The binder covers a patch of the transcriptional regulator MntR, from a Spirochaetota bacterium, made up of two helices with neighbouring loop and strand residues. This surface mixes aromatic side chains with charges of both signs.

Target sequence: MTQSVEDYLEAVYLLSGESEDVRVTDLSARLSVKKPSVVHALKTLTQKNFVKREHYGTVRLTTEGYAAARKIFRRHTVIKQFLISALGESEENAEKDACALEHILSNEALVKIARFGKRRTNDTR

The binder is a nanobody (VHH), starting from: QVQLVESGGGLVQAEGSLRLSCLVSGDISNYNSIGWYRQAPGKQREFVARINHFGKLTYADSVRGRFTISKDNSKKTLYLQMGSLQPEDTAVYYCRLSGPDDYWGQGTQVTVSS

Predicted starting complex, target first:
């Protein structure tokens, strides 16, 4: 299974909300990948100024890293809410499908999915 | 330029209740979590409770079931409702915003008399 740099950045973002320390082992477990792959991705994220290594091997997002990760997560959230509220998918399937779709949908599709949610909200009057 | 101001501390008898508030000012769009820590005299600062930016609540085992963390986004205020207070809960309570940088309030004293 190939992990994009975006998946690693999003994983750091999510884990940072769950604990104060994010380690290579935490990322390896969350993404189901080997530690060398995590180390390689963290080097790429560091070069992009999205993460920094702290003392004792922990990882912390930079301000730029948070901004980038929030954009990726917003895409995920928009897709997931559409799958649940518009299509009636279960939480579990909506999570799986959102994870898959967020890397392949066009910006046009994402904008229209977001607008569909607002239109449905307005129709409840 | 994030500022955190705690209030609501004071003296309360054992088994009593108290609600702490933390007023947040500044830009918090890039945070992981907001929460409460405490430091008793002669002890290390310890985690009490937090809300992450997804809304997940986490509590220290010592306060689970007695304390409730909540927030009101319209008032930019974090709360800690403390019930069944014991003398061991006596401490300075600090609000913390965790993200790229950490921000701490100056603390509010809670004293639980026996």
């Amino acid at each position: 299974m190939t992990q994009s740099v975006e998946d690693y950045l999003e994983a750091v973002y999510l884990l940072s909300g769950e604990s104060e320390d994010v380690r290579v082992t935490d990322l390896s477990a969350r993404l189901s990948v080997k530690k060398p792959s995590v180390v390689h991705a963290l080097k790429t994220l560091t070069q992009k100024n999205f993460v920094k290594r702290e003392h004792y091997g922990t990882v912390r997002l930079t301000t730029e890293g948070y901004a980038a990760a929030r954009k990726i997560f917003r895409r995920h959230t928009v897709i997931k809410q559409f799958l649940i509220s518009a299509l009636g998918e279960s939480e579990e399937n909506a999570e799986k499908d959102a994870c898959a779709l967020e890397h392949i949908l066009s910006n046009e599709a994402l904008v229209k999915i977001a607008r569909f949610g607002k239109r449905r909200t307005n129709d409840t009057r | 330029q994030v500022q955190l101001v705690e209030s609501g501390g004071g003296l309360v008898q054992a088994e009593g209740s108290l609600r702490l508030s933390c007023l947040v000012s500044g830009d918090i769009s890039n945070y992981n979590s907001i929460g409460w820590y405490r430091q008793a005299p002669g002890k290390q600062r310890e985690f009490v409770a937090r809300i992450n930016h997804f809304g997940k609540l986490t509590y220290a085992d010592s306060v689970r079931g007695r304390f409730t963390i909540s927030k009101d986004n319209s008032k930019k205020t974090l709360y800690l409702q403390m019930g069944s207070l014991q003398p061991e809960d006596t401490a300075v309570y600090y609000c913390r915003l965790s993200g790229p940088d950490d921000y701490w309030g100056q603390g509010t004293q809670v004293t639980v008399s026996s």

All structures and binding changes here come from computation, not laboratory measurement. Residues are numbered sequentially along each chain, not by an antibody scheme.

## Step 1: CDR1 and CDR2

The Asn30Phe and Phe54His variant shows a loss in predicted binding relative to the starting design, which remains the running best. Binder Asn30 originally rests against target Tyr66, and binder Phe54 against target Tyr13, Leu14 and Phe73. The variant cannot be placed reliably. A smaller, more polar histidine may suit that hydrophobic cluster poorly, though either edit could be responsible.

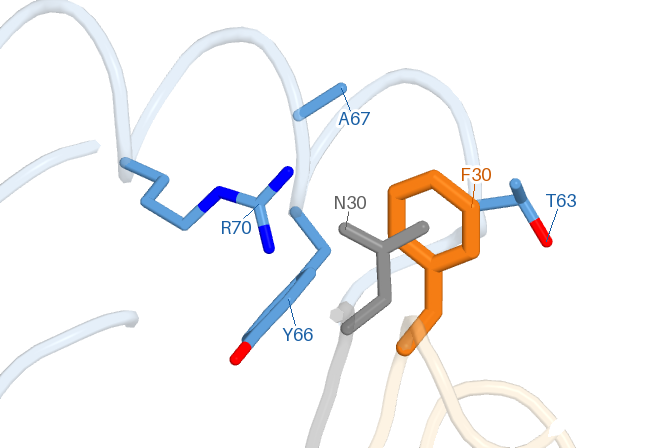
Asn30Phe, with the old side chain gray, the new one orange, and target Thr63, Tyr66, Ala67 and Arg70 blue. In every panel, a dashed line is a polar contact in that particular model; the text follows the consensus of the predictions, so the two can differ.

## Step 2: CDR2 and CDR3

The complex bearing Asn52Lys and Arg96Val is predicted to be looser than with the running best. Before editing, binder Asn52 hydrogen-bonds to the backbone of target Gly17, and binder Arg96 forms a salt bridge with target Glu20. Valine cannot keep that bridge, and lysine may be too long to replace asparagine, but no dependable structure shows which matters.

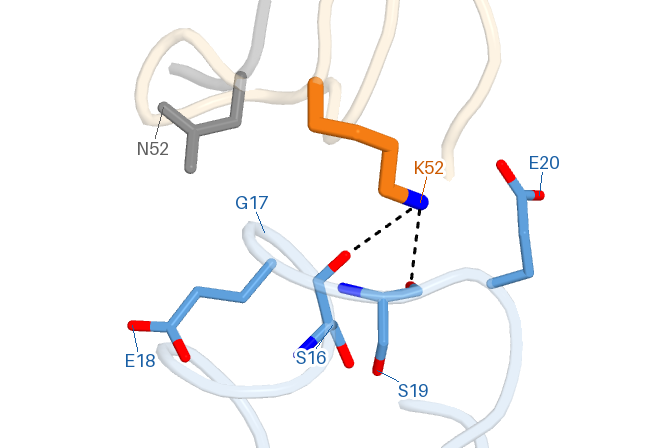
Asn52Lys beside target Ser16 through Glu20.

## Step 3: CDR2 and CDR3

If the binder undergoes His53Arg, Thr58Lys and Gly99Ser, its complex is expected to form less readily. In the running best, His53 lies against target Tyr13, Thr58 has no lasting contact, and the Gly99 backbone bonds to target Arg60. The variant's placement is uncertain. One possibility is that CDR3 needs a backbone shape that glycine adopts most easily.

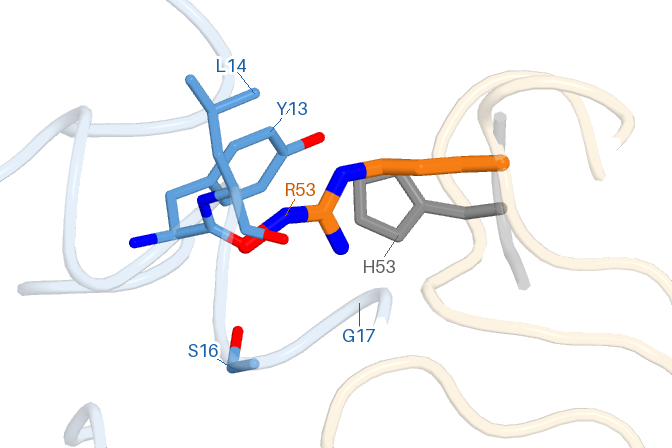
His53Arg with target Tyr13, Leu14, Ser16 and Gly17.

## Step 4: Neighbours in CDR2

For His53Arg with Phe54Trp, the result is a predicted gain in binding. Binder Arg53 keeps histidine's contact with target Tyr13, reaches Gly17, and hydrogen-bonds to Ser16 and the Tyr13 backbone. Binder Trp54 retains target Tyr13, Leu14 and Phe73, while its larger ring also covers Gly17 and Glu18.

Broader coverage of this helix plausibly helps, although neither edit is tested alone. Arg53 evidently need not cause the loss seen in step 3. Both edits enter the running best.

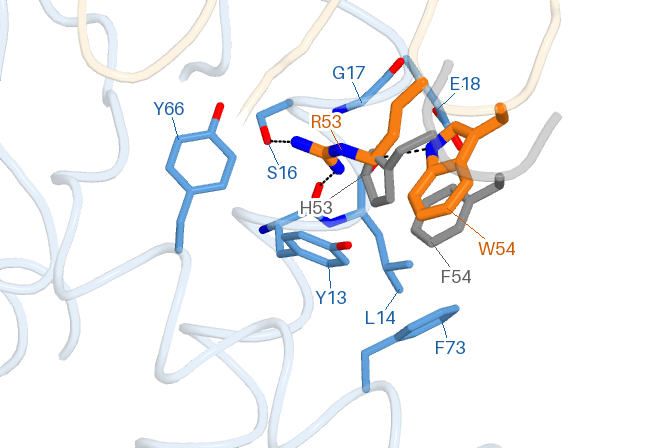
Phe54Trp and His53Arg among target Tyr13, Leu14, Ser16, Gly17, Glu18 and Phe73.

## Step 5: CDR1 and CDR2

With Asn32Tyr and Asn52Leu, the modelled complex is about as tight as with the running best. Binder Tyr32 trades asparagine's hydrogen bonds to target Ser16 and Tyr66 for one to the Leu61 backbone, and nestles against Ser16, Arg60 and Tyr66. Binder Leu52 gives up the bond to target Gly17 and meets Glu18 and Ser19. Gains and losses may cancel, and neither edit is kept.

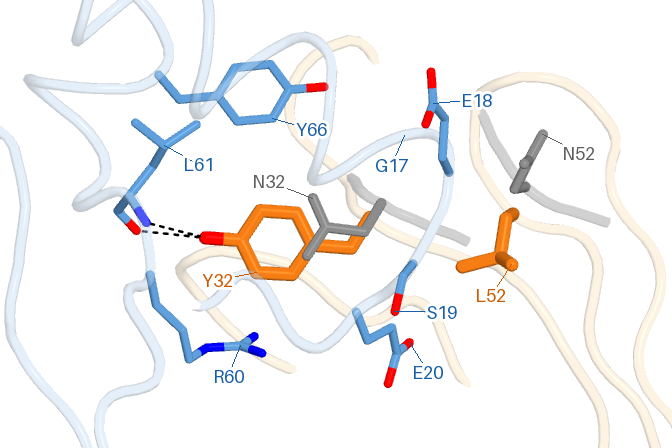
Asn32Tyr and Asn52Leu with target Gly17 through Glu20, Arg60, Leu61 and Tyr66.

## Step 6: Two CDR1 asparagines

After Asn30Glu and Asn32Leu, the complex is expected to form far less readily. In the running best, Asn30 hydrogen-bonds to target Arg70, and Asn32 to target Ser16 and Tyr66. Leucine's side chain cannot make such bonds, which may contribute, but the new contacts are unresolved.

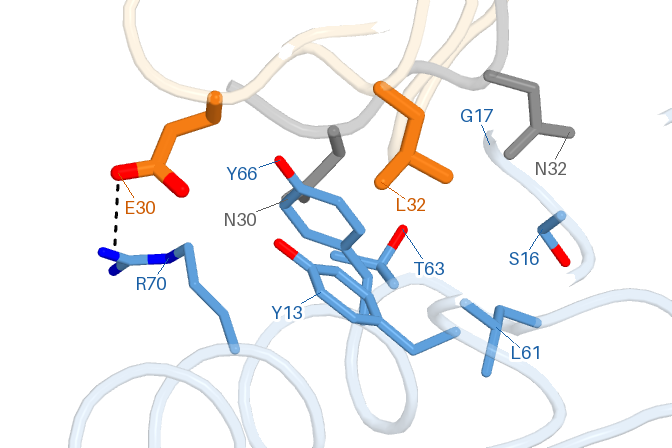
Asn32Leu and Asn30Glu near target Ser16, Tyr66 and Arg70.

## Step 7: All three loops

The variant with Asn32Tyr, Arg53Met and Asp101Ser gains in predicted binding over the running best. Binder Tyr32 again exchanges asparagine's bonds for one to the backbone of target Leu61. Binder Met53 loses arginine's hydrogen bonds but lies against target Tyr13 and Tyr66, rings well suited to its flexible, nonpolar chain.

Binder position 101 has no stable contact before or after, so contacts cannot explain any part it plays. All three edits carry forward, with their separate contributions unknown.

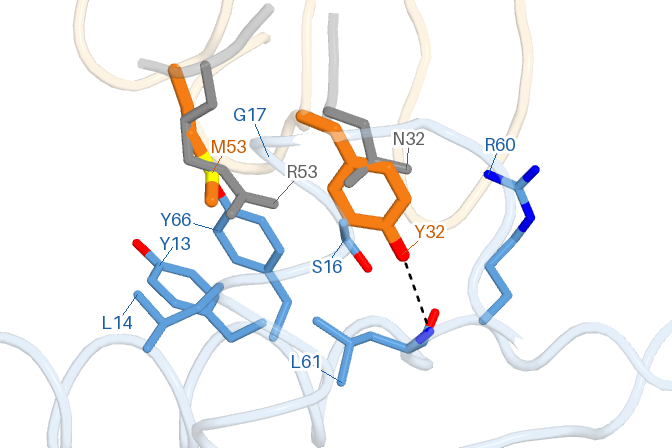
Asn32Tyr and Arg53Met with target Tyr13, Ser16, Arg60, Leu61 and Tyr66.

## Step 8: Two serines

The complex bearing Ser29Ile and Ser98Lys is predicted to be far tighter. Binder Ser98 only grazes target Arg60, whereas the lysine hydrogen-bonds to the backbone of target Ser16, Ser19 and Glu20. Carbonyl oxygens exposed at the end of a helix are natural partners for an ammonium group.

Binder position 29 goes from brushing target Tyr66 and Arg70 to no persistent contact. Lysine therefore offers the more visible explanation, though it is not isolated. Both edits join the running best.

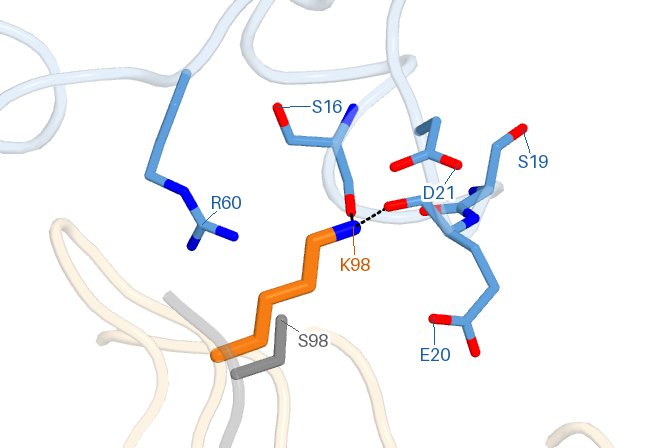
Ser98Lys with target Ser16, Ser19, Glu20, Asp21 and Arg60.

## Step 9: All three loops

If the binder takes Tyr32Phe, Asn52Gly and Asp102Trp, the complex is predicted to form much less readily. In the running best, Tyr32 leans on target Tyr66, Asn52 bonds to target Gly17, and Asp102 makes a salt bridge with target Arg60. No trustworthy arrangement emerges for the variant, but removing both polar links could be costly.

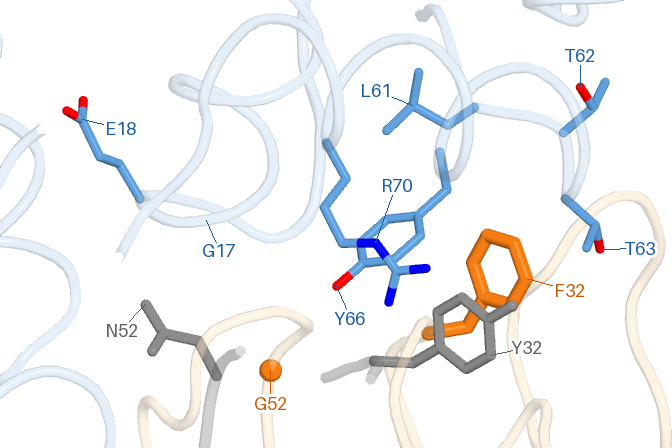
Tyr32Phe and Asn52Gly near target Gly17, Glu18, Leu61 and Tyr66.

## Step 10: CDR1 and CDR3

Tyr31Asp with Gly99Ile gives a large loss in computed binding. Binder Tyr31 had held target Arg70 through both packing and a backbone bond, while binder Gly99 bonded to target Arg60. Aspartate offers less packing surface, and branched isoleucine may distort CDR3. Both explanations are tentative, since the variant has no reliable placement.

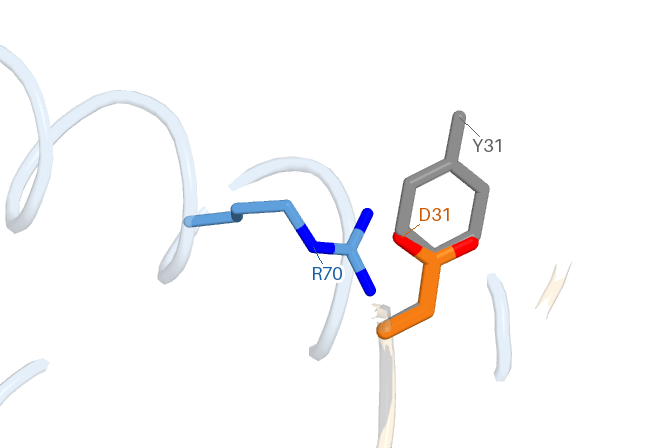
Tyr31Asp, overlaid on the earlier design's pose, beside target Arg70.

## Step 11: CDR1 and CDR3

With Ser33Tyr and Lys98Gln, the modelled complex is far looser, and its geometry is uncertain. Binder Ser33 only skims target Ser16 and Gly17, where tyrosine may not fit. At binder position 98, shorter, neutral glutamine probably cannot reproduce lysine's bonds to the target backbone.

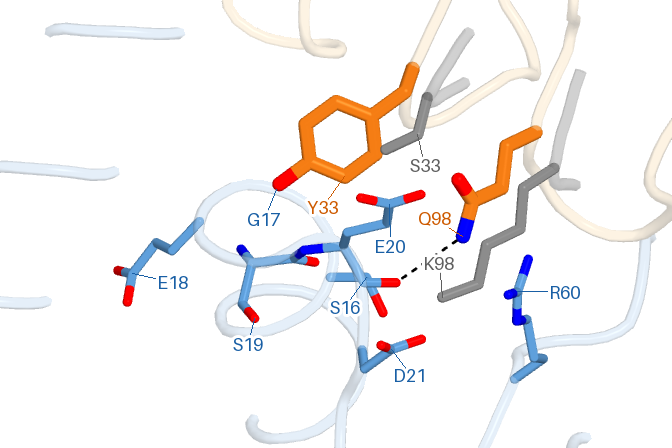
Lys98Gln and Ser33Tyr with target Ser16 through Asp21 and Arg60.

## Step 12: CDR1 and CDR3

After Tyr32Leu and Asp102Arg, the complex is expected to form far less readily. Binder Leu32 still touches target Tyr66. Binder Arg102, however, replaces the salt bridge to target Arg60 with a nearby like charge, and binder Gly99 loses its bond to that arginine. Repulsion is a plausible cause, though losing the aromatic ring may also count.

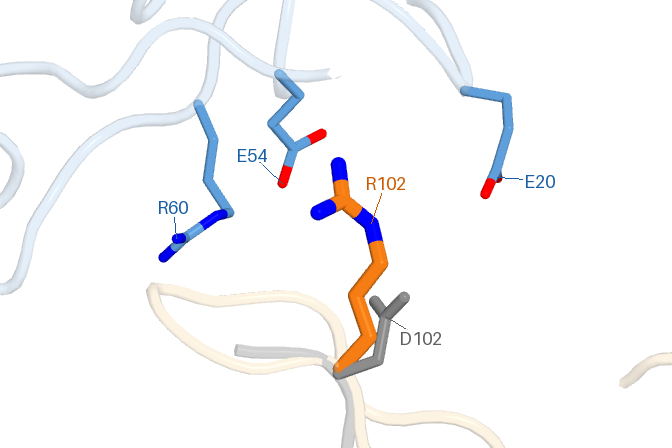
Asp102Arg with target Glu20, Glu54 and Arg60.

## Step 13: Neighbours in CDR3

For Gly99Ala with Pro100Ile, predicted binding falls far below the running best. Beside the Gly99 link to target Arg60, binder Pro100 sits against target Thr62, Thr63 and Tyr66, and its backbone bonds to target Lys52. The glycine and proline may set the loop's shape together, but the variant yields no credible pose to confirm this.

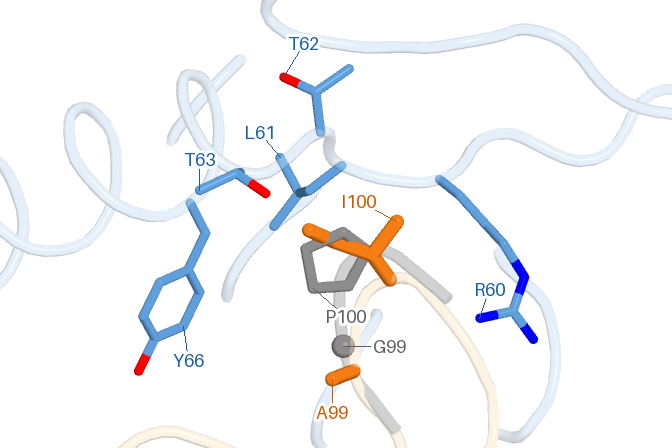
Pro100Ile and Gly99Ala beside target Arg60 through Thr63 and Tyr66.

## Step 14: All three loops

The complex bearing Ser33Asp, Trp54Phe and Asp102Gln is predicted to be looser. Binder Asp33 gains a hydrogen bond to target Tyr13. Binder Phe54 keeps target Tyr13 and Phe73 and adds Ala69, but leaves Leu14, Gly17 and Glu18. Binder Gln102 lacks the bridge to target Arg60, and binder Asn52 loses target Gly17. The new contacts apparently do not repay these losses.

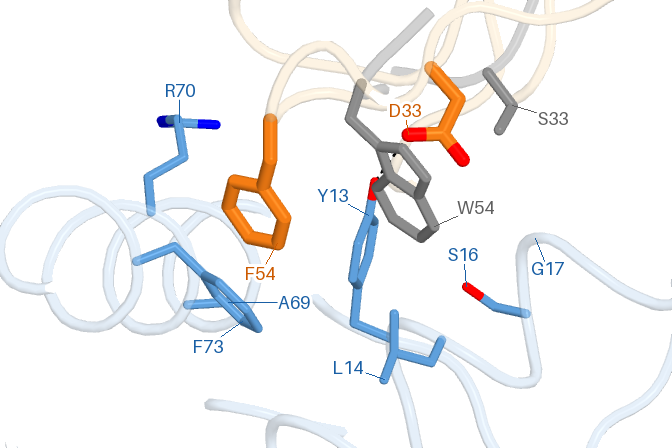
Trp54Phe and Ser33Asp among target Tyr13, Leu14, Gly17, Ala69 and Phe73.

## Step 15: Two CDR3 charges

If the binder undergoes Arg96Val and Lys98Arg, its complex is expected to form about as readily, so the running best stands. Binder Val96 gives up the salt bridge to target Glu20. Of lysine's backbone partners, binder Arg98 keeps only target Glu20, and it lies near the like charge of target Arg60. The Arg96 bridge thus seems dispensable here, perhaps because the new arginine compensates.

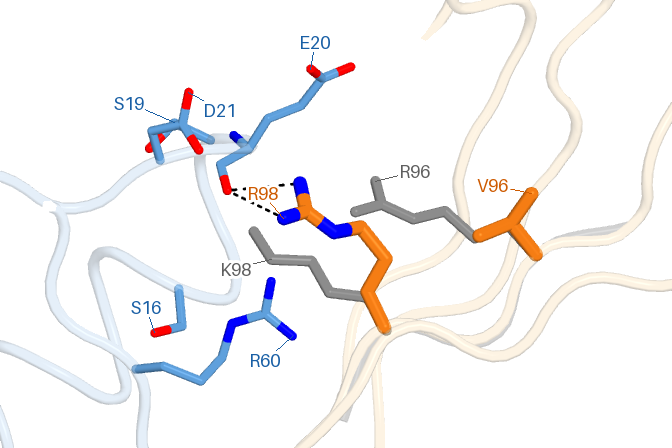
Lys98Arg and Arg96Val with target Ser16, Ser19, Glu20 and Arg60.

## Step 16: CDR1 and CDR3

The Tyr31Arg, Gly99Ala and Ser101Gly variant shows a large predicted loss, with no dependable structure. Binder Arg31 could repel target Arg70, against which tyrosine had rested. Binder Ser101 hardly reaches target Arg60, but editing it and Gly99 may reshape the loop that holds that arginine.

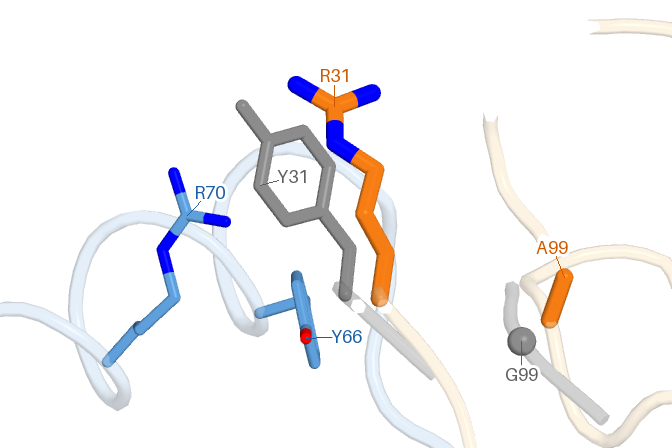
Tyr31Arg and Gly99Ala with target Tyr66 and Arg70.

## The resulting design

The overall best comes from step 8 and carries Ser29Ile, Asn32Tyr, His53Met, Phe54Trp, Ser98Lys and Asp101Ser. It is predicted to bind far better than the start, with a confidently modelled interface.

Final sequence: QVQLVESGGGLVQAEGSLRLSCLVSGDIINYYSIGWYRQAPGKQREFVARINMWGKLTYADSVRGRFTISKDNSKKTLYLQMGSLQPEDTAVYYCRLKGPSDYWGQGTQVTVSS

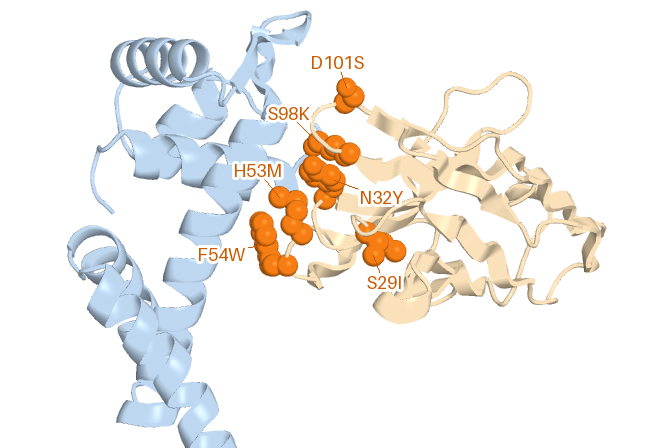
The whole final complex, with the target pale blue, the binder pale orange, and side chains that differ from the start as orange spheres.

## What this target wants

The predictions favor broad hydrophobic coverage of the helices: binder Trp54 over target Tyr13, Leu14 and Phe73, binder Met53 alongside, and binder Tyr31 and Tyr32 against target Arg70 and Tyr66 respectively.

They also favor polar anchors around that packing. These are a long positive side chain at binder position 98 for the backbone near target Glu20, binder Asn52 for target Gly17, and binder Asp102 for target Arg60. Binder Gly99 and Pro100 appear worth preserving, as every variant replacing Gly99 fares worse.

Because the edits all come in combinations, these preferences are inferences. On that footing, the predictions argue against positive charge at binder positions 31 and 102, a smaller ring at 54, bulk at 33 and a neutral side chain at 98.